# Reshaping a helical minibinder against a DUF1273 family protein

The target is a DUF1273 family protein from Actinomycetota, possibly a single domain of the full chain.

Target sequence: MTIVGFTGHQSLSAPTVGLVVSALRAELAEVGEPLVGICSLAVGADQLFAREVLRCRGSLRVVVPSAGYRTTFADDDRPEYDRLLARAQQHRVLAYPTPSEEAYLAAGHAIVDSSDVLLAVWDGAPAAGLGGTGDIVAYARARGIETRVVWPVGAGRV

The starting design is an 82-residue minibinder: MTREDYRDEFIRRFYRDGEPGENYTEELIEEALEAGLAAFEEDYEEAEERNGDDEEELEFELEYYQLVNVGAGIALLLALAA

Structure prediction before any mutation:
């Protein structure tokens, strides 16, 4: 059993979605069965990762950063979040009363601390806010957790 | 989901920000569209085998496969026109 933690960018262009999913499939195929994937189901790369874990018949685990996390999603984004969360083997909500950058950072730390390997969809740029993809990658590297960065040729943010 | 549904989504996403430049001939667009559609049809068959009569789960997977293969088709088109 391999536990794959995940972090990644939220704003991906349509062609980037295709490129990123192809790369994620290759990475998860190398991990093999049984597969456990852990993420926070953020819009963008997190949800693509979650879909790929389920496609591989892996177990999805979710770290919800805070109470009220769902309220940070735009109305149109909530159905996908709900459907993925409903298909998770388990989830836990961190002890933060409201959404915050501190909660997001804590969720990223919890994901890394539970993982054998971190998979990151990351363009290599520093995080714009606390708990962004770059912060979580830096945390994993500082802890000696194997970290695999995915940013295929041609990928771009929107 | 039909070939027309896939084509409509491909066109909608590719043209979302306006008309592409002259590098995107009708032939290149059709080539990329057909490649993505073929990949989508393979995913469709696999999803049907996986889900049997579970229509809710099938639709859940097909929505994802359309998103992914439309994206991959657009990426191919950009590469062909480069």
């Amino acid at each position: 059993m391999t536990i794959v933690g995940f972090t990644g960018h939220q704003s991906l262009s349509a062609p980037t979605v295709g490129l990123v999913v192809s790369a994620l499939r290759a990475e998860l195929a190398e991990v093999g069965e049984p597969l456990v994937g852990i993420c926070s189901l953020a819009v963008g790369a997190d949800q693509l990762f979650a879909r790929e874990v389920l496609r591989c018949r892996g177990s999805l685990r979710v770290v919800v950063p805070s109470a009220g996390y769902r309220t940070t999603f735009a109305d149109d984004d909530r159905p996908e979040y709900d459907r993925l969360l409903a298909r998770a083997q388990q989830h836990r909500v961190l002890a933060y009363p409201t959404p915050s950058e501190e909660a997001y950072l804590a969720a990223g730390h919890a994901i890394v601390d539970s993982s054998d390997v971190l998979l990151a969809v990351w363009d290599g740029a520093p995080a714009a806010g606390l708990g962004g993809t770059g912060d979580i990658v830096a945390y994993a590297r500082a802890r000696g957790i194997e970290t695999r960065v995915v940013w295929p040729v041609g990928a771009g943010r929107v | 989901m039909t070939r027309e549904d896939y084509r409509d989504e491909f066109i909608r996403r590719f043209y979302r920000d306006g008309e592409p430049g002259e590098n995107y001939t009708e032939e290149l667009i059709e080539e990329a569209l057909e490649a993505g559609l073929a990949a989508f049809e393979e995913d469709y068959e696999e999803a049907e085998e996986r889900n049997g009569d579970d229509e809710e789960e099938l639709e859940f997977e097909l929505e994802y496969y359309q998103l992914v293969n439309v994206g991959a088709g657009i990426a191919l088109l950009l590469a062909l026109a480069a």

The site is mostly helical. At one end, target Ala14, Pro15, Val17, Gly18, Leu19 and Val21 form a nonpolar patch. At the other, Arg51, Arg55, Arg57, Arg83 and Arg87 make a basic surface around Glu52 and Leu54.

The binder lays its third helix across both regions. Its Leu67, Val68, Ile74, Ala75 and Leu78 cover the patch, while Phe60, Tyr64 and Tyr65 sit among the arginines. Binder Glu57 and Glu63 form salt bridges with target Arg87 and Arg83, respectively.

Both the structures and the verdicts on whether a swap helps, harms or preserves binding are computed, not measured. Each candidate is built on the incumbent, the best design so far.

## The aromatic centre and its charged rim

The first candidate, Asp43Ser + Phe60Ala, underperforms the starting design in silico by a wide margin. Binder Phe60 lies against target Arg51, Leu54, Arg83, Leu84 and Arg87, whereas alanine keeps only the Arg83 contact and a backbone hydrogen bond to Arg51. Binder Glu63 also loses its salt bridge, and Tyr64 leaves target Val21. Position 43, on the second helix, has no steady contact either way, so uncompensated loss of packing is the likelier cause.

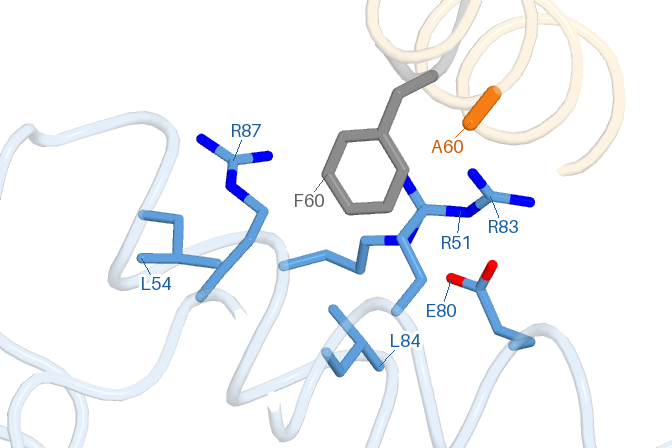
Binder Phe60Ala beside target Arg51, Leu54, Arg83, Leu84 and Arg87, with the old side chain gray, the new one orange and the target residues blue. These views use one predicted model apiece and draw its polar contacts as dashes; the text follows the consensus of the predictions, so the two can differ.

Arg50Glu + Phe60Ala also underperforms, though less severely. The swap at 50 removes a positive charge near target Arg57 without making a steady contact, and Ala60 gives up the same packing as before. Binder Glu61 gains a salt bridge to target Arg87, but Glu63 loses Arg83, Tyr64 loses Val21 and Tyr65 loses Arg55. The new bridge may offset part of the damage.

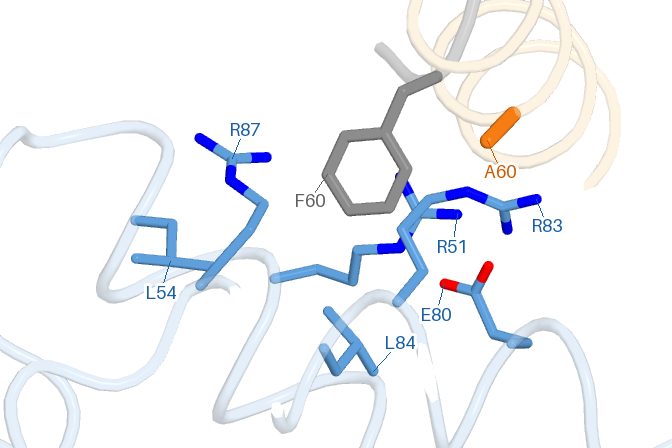
Binder Phe60Ala among target Arg51, Leu54, Glu80, Arg83, Leu84 and Arg87.

With Tyr64Trp + Leu78Ile, the candidate underperforms heavily. In the incumbent, binder Tyr64 rests against target Val21, Arg51 and Glu52 and hydrogen-bonds to that glutamate, while Leu78 covers target Pro15. The variant cannot be placed reliably, so its contacts are unknown. Tryptophan's extra bulk and missing hydroxyl are plausible problems, but the isoleucine could contribute.

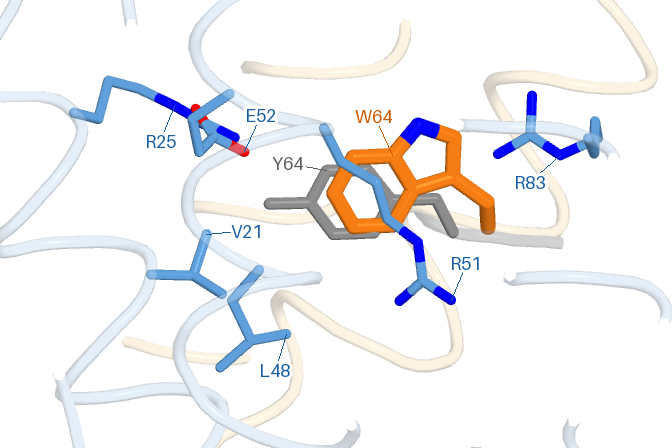
Binder Tyr64Trp with target Val21, Leu48, Arg51 and Glu52.

Glu31Ala + Arg50Glu falls far short of the incumbent in silico. Binder Glu31 has no steady partner, and reversing the charge at 50 would seem to suit nearby target Arg57. Yet no convincing complex emerges, and the starting contacts do not explain why.

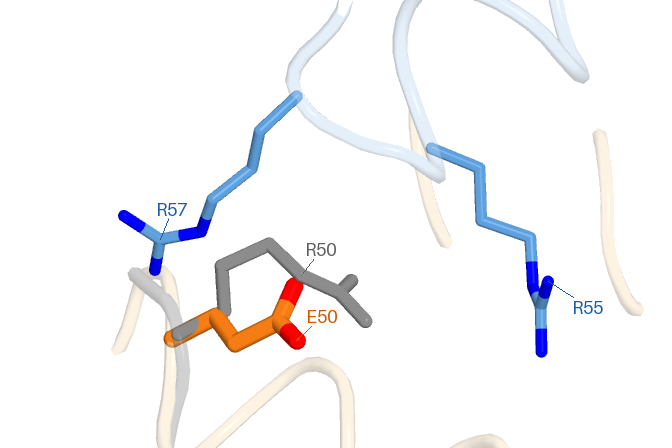
Binder Arg50Glu, laid onto the earlier design's pose, near target Arg55 and Arg57.

Next, Arg50Asn + Glu57Asp + Glu63Asp + Ala75Ile underperforms by a large margin. Its position on the target is uncertain. Aspartate keeps the charge but shortens the reach toward target Arg87 and Arg83, and isoleucine adds branched bulk where alanine meets target Pro15 and Leu19. Either could matter, as could the loss of binder Arg50.

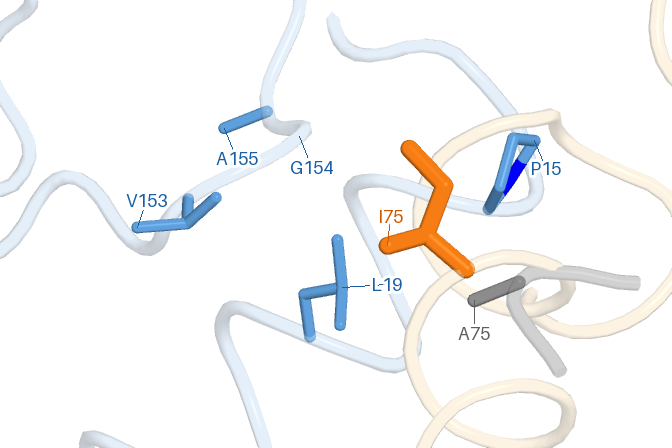
Binder Ala75Ile, superimposed on the earlier design's pose, beside target Pro15 and Leu19.

Glu63Arg + Tyr64His strongly underperforms the incumbent. Binder Arg63 still touches target Arg83, but a salt bridge has become a pair of like charges. His64 retains the hydrogen bond to target Glu52 and the contact with Arg51, while giving up packing against Val21 and Glu52. Binder Ala75 also loses target Leu19. Repulsion and the smaller ring may both be costly.

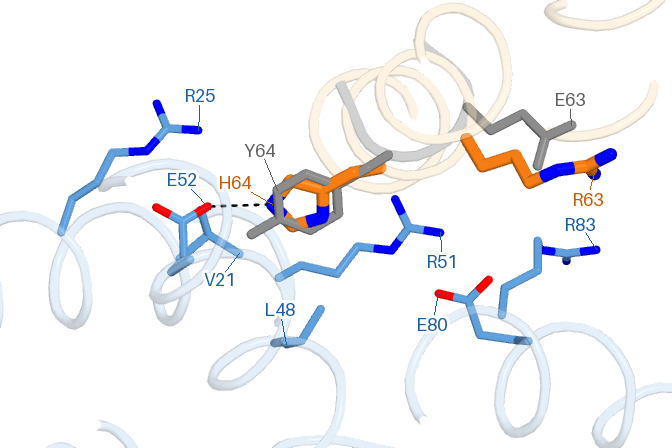
Binder Glu63Arg + Tyr64His with target Val21, Arg51, Glu52 and Arg83.

For Phe60Asp + Glu61Tyr, the computed result is a large underperformance. The swaps replace a well-packed ring with a small carboxylate and put a ring at 61, which only grazes target Arg51. No dependable pose results. My reading is that an acid at 60 suits this surface less than its charge suggests, since leucines and the aliphatic stems of arginines surround the position.

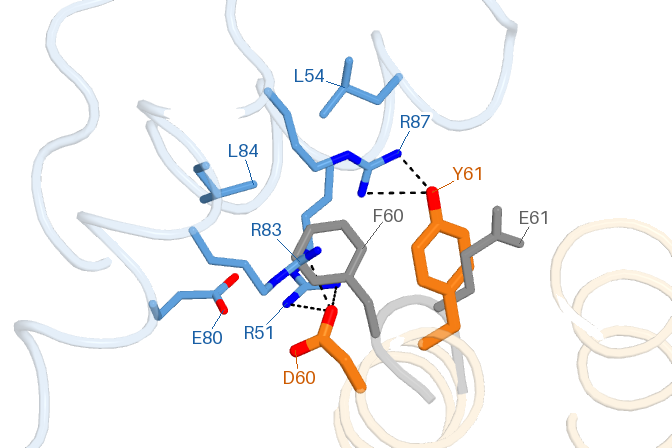
Binder Phe60Asp + Glu61Tyr beside target Arg51, Leu54, Arg83, Leu84 and Arg87.

Asp43Ala + Arg50Glu + Phe60Ala + Glu63Arg underperforms badly in silico. Of the new residues, only Ala60 holds a steady contact, with target Arg83. Binder Glu57 gains a salt bridge to target Arg51 and Tyr64 reaches Leu48, but Tyr64 loses its packing with Val21 and Glu52, and Tyr65 leaves Arg55. The gains apparently cannot cover these losses on top of the missing ring and Glu63 bridge. The starting design remains the incumbent.

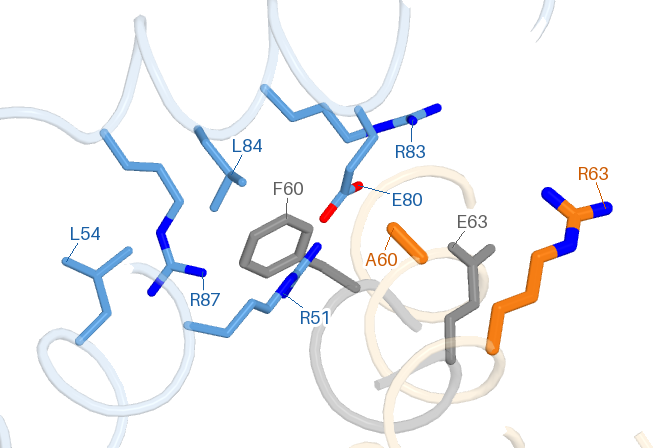
Binder Phe60Ala + Glu63Arg with target Arg51, Glu80, Arg83 and Arg87.

Combining Phe60Trp + Tyr64Thr + Leu67Phe + Ala75Ile gives a candidate that greatly underperforms. Four packing residues change size together: 60 grows among the arginines, 64 loses its ring, 67 grows beside target Val17, and 75 grows beside target Pro15 and Leu19. Without a trustworthy model of the complex, their effects cannot be separated.

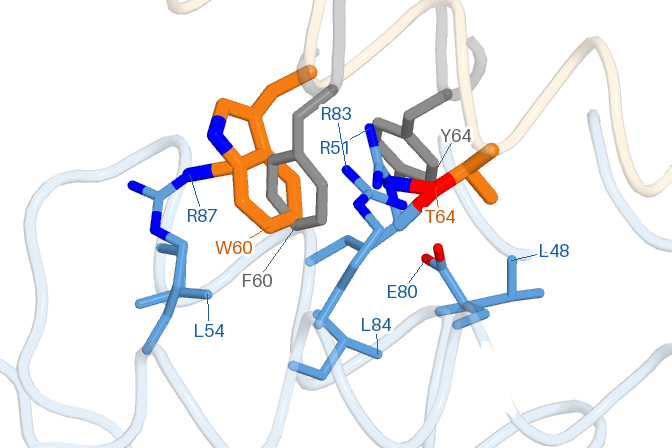
Binder Phe60Trp + Tyr64Thr among target Leu48, Arg51, Leu54, Arg83 and Arg87.

## The edge at target Pro15

Glu30Ser + Leu78Gln outperforms the incumbent in silico, and both swaps are carried forward. Binder Gln78 lies against target Pro15 just as leucine did, and position 30 has no steady contact before or after. Glutamine may suit an interface edge by offering methylenes to the proline and an amide to water. Still, the contacts show no clear cause, and neither swap is tested alone.

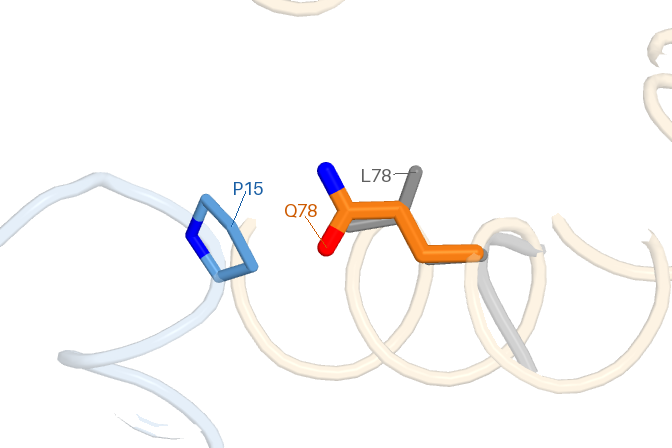
Binder Leu78Gln next to target Pro15.

## The arginine cluster

Tyr44Met + Asn51Tyr + Phe60Ala + Glu61Thr outperforms that design and becomes the incumbent, with all four swaps kept. Binder Tyr51 reaches from the second helix to hydrogen-bond with target Arg87, where asparagine had no steady partner. Met44 makes no lasting contact, and Thr61 only brushes target Arg51.

Ala60 touches just target Arg83, and the binder's Glu63 bridge and Tyr64 contact with Val21 disappear again. In return, binder Glu57 bridges both target Arg51 and Arg87 and lies along the latter, while Tyr64 picks up target Leu48. The ring at 60 is therefore dispensable in this setting, perhaps because Tyr51 and Glu57 together engage arginines it used to cover.

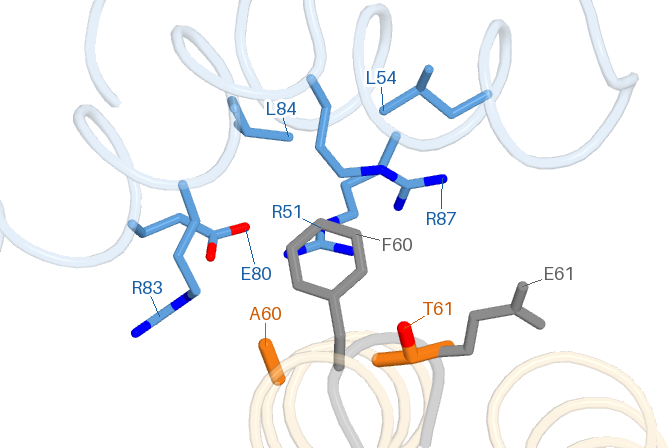
Binder Phe60Ala + Glu61Thr with target Arg51, Leu54, Arg83 and Arg87.

Against the new incumbent, Glu46Trp + Glu57Asp underperforms by a wide margin. Binder Asp57 keeps the bridge to target Arg87 and touches Arg83, but no longer bridges Arg51. Trp46 settles against target Arg57, and binder Asp43 pairs with target Arg55. Meanwhile, binder Arg50 loses the hydrogen bonds it makes in the incumbent to the backbone of target Leu54 and Arg55. That loss and the shorter acid are both reasonable suspects.

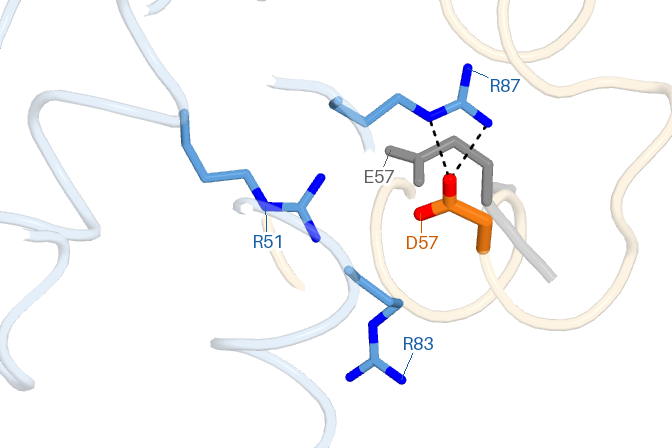
Binder Glu57Asp among target Arg51, Arg83 and Arg87.

Glu57Lys + Gln78Met likewise underperforms severely. No reliable binding mode is predicted. Lysine puts a positive charge where glutamate joined target Arg51 and Arg87, so repulsion is the natural inference, although an effect of methionine beside target Pro15 cannot be excluded.

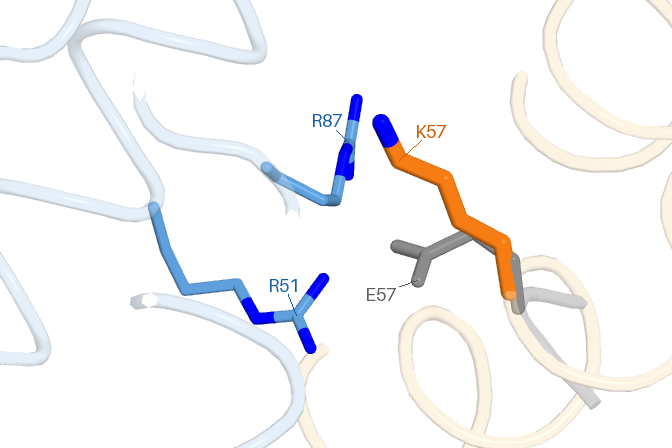
Binder Glu57Lys, laid onto the earlier design's pose, with target Arg51 and Arg87.

## The nonpolar patch and the length of the third helix

With Asn51's replacement changed again, Tyr51Trp + Tyr65Glu + Gly71Leu + Gln78Ile heavily underperforms in silico. Binder Glu65 bridges target Arg25 and Arg55, Asp43 also pairs with Arg55, and Leu71 meets target Ala14 and Val17 where glycine scarcely touched the surface. However, Trp51 trades the hydrogen bond to target Arg87 for packing. Binder Tyr64 loses Leu48, Leu67 loses Val17, and both Ile74 and position 78 lose Pro15. Leucine at 71 may prop the helix away from the patch.

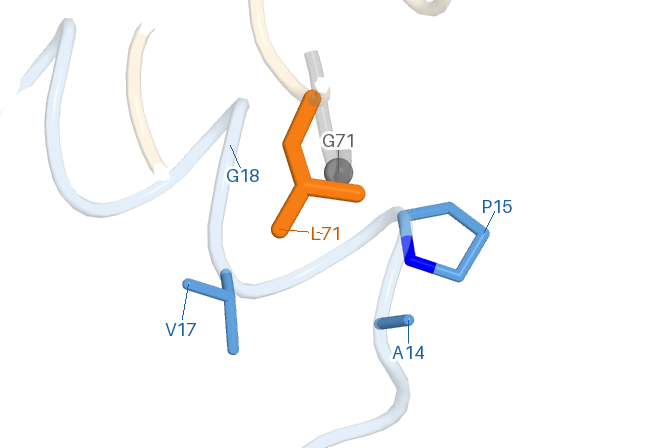
Binder Gly71Leu beside target Ala14, Pro15, Val17 and Gly18.

Glu57Phe + Ala75Val underperforms the incumbent. Binder Phe57 lies against target Arg51, Arg83 and Arg87 but cannot form salt bridges, and Val75 keeps target Leu19 while losing Pro15. Binder Tyr64 and Leu67 also shed packing. New bridges from binder Asp43, Glu46 and Asp54 to target Arg55, Arg57 and Arg87, respectively, may cushion the loss.

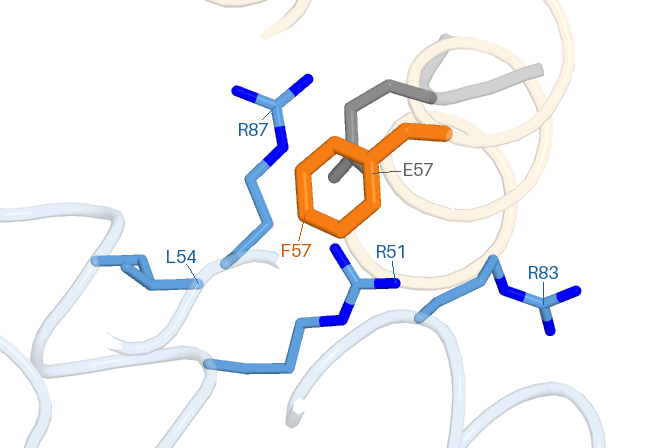
Binder Glu57Phe with target Arg51, Leu54, Arg83 and Arg87.

The candidate Ala60Phe + Ala72Val + Ile74Leu + Ala75Gly underperforms in silico. The restored ring contacts target Arg51, Arg83 and Arg87, and binder Glu63 regains its bridge. But binder Glu57 loses its Arg51 bridge and Arg87 packing, and Arg50 loses its hydrogen bond to target Leu54. On the patch, Val72 remains a glancing neighbour of target Gly18 and Leu74 keeps Pro15, while Gly75 loses Leu19 and hardly reaches Pro15. Phe60 may compete with Glu57 for the arginines, though the thinner packing at 75 could also explain the result.

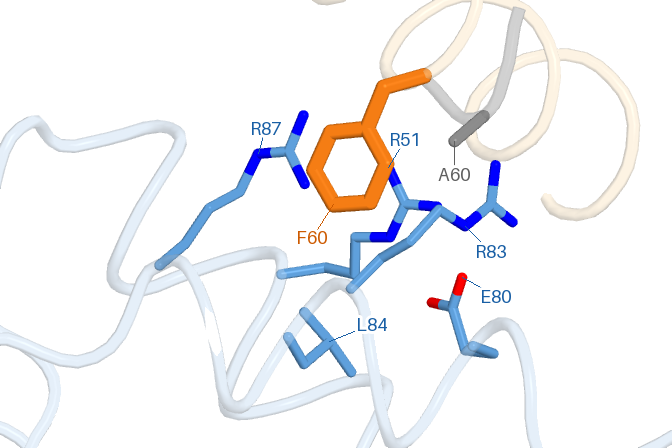
Binder Ala60Phe among target Arg51, Glu80, Arg83, Leu84 and Arg87.

## The whole interface

The best design carries Glu30Ser + Tyr44Met + Asn51Tyr + Phe60Ala + Glu61Thr + Leu78Gln. It outperforms the starting design in silico, and its interface is predicted with confidence.

Final sequence: MTREDYRDEFIRRFYRDGEPGENYTEELISEALEAGLAAFEEDMEEAEERYGDDEEELEATLEYYQLVNVGAGIALLQALAA

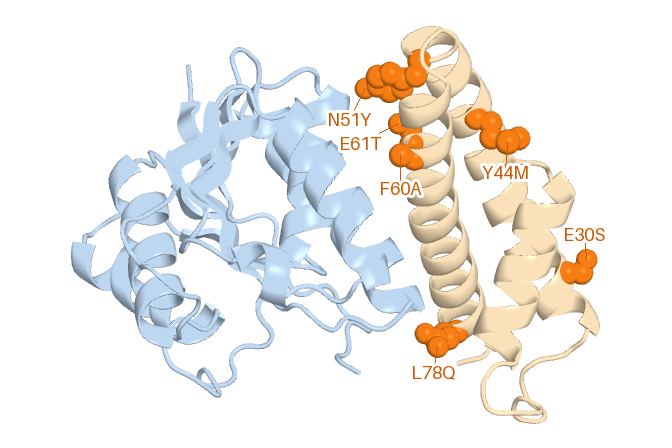
The whole final complex, with the target pale blue, the binder pale orange and the side chains that differ from the start as orange spheres.

At the arginine cluster, the predictions favor a full-length glutamate at binder position 57, bridging target Arg51 and Arg87, with binder Tyr51 hydrogen-bonding to Arg87. Alanine serves at 60 in that arrangement, although the other candidates that remove Phe60 all underperform. Binder Arg50 appears worth keeping despite nearby like charges, since it hydrogen-bonds to the target backbone at Leu54 and Arg55.

In the centre, the favored design keeps Tyr64 for both packing and a hydrogen bond to target Glu52, with Tyr65 against target Arg55. On the nonpolar patch it uses aliphatic Leu67, Val68 and Ile74, small Gly71 and Ala75, and Gln78 at the edge by target Pro15.

The predictions disfavor candidates with a positive charge at binder 57 or 63, a shortened or missing acid at 57, a replacement for Tyr64, extra bulk at 71, or a size change at 75. Because every swap comes with others, these remain inferences about individual positions. Overall, the models favor engaging the arginines while keeping the third helix seated on the patch, and extra salt bridges do not rescue candidates that lose that fit.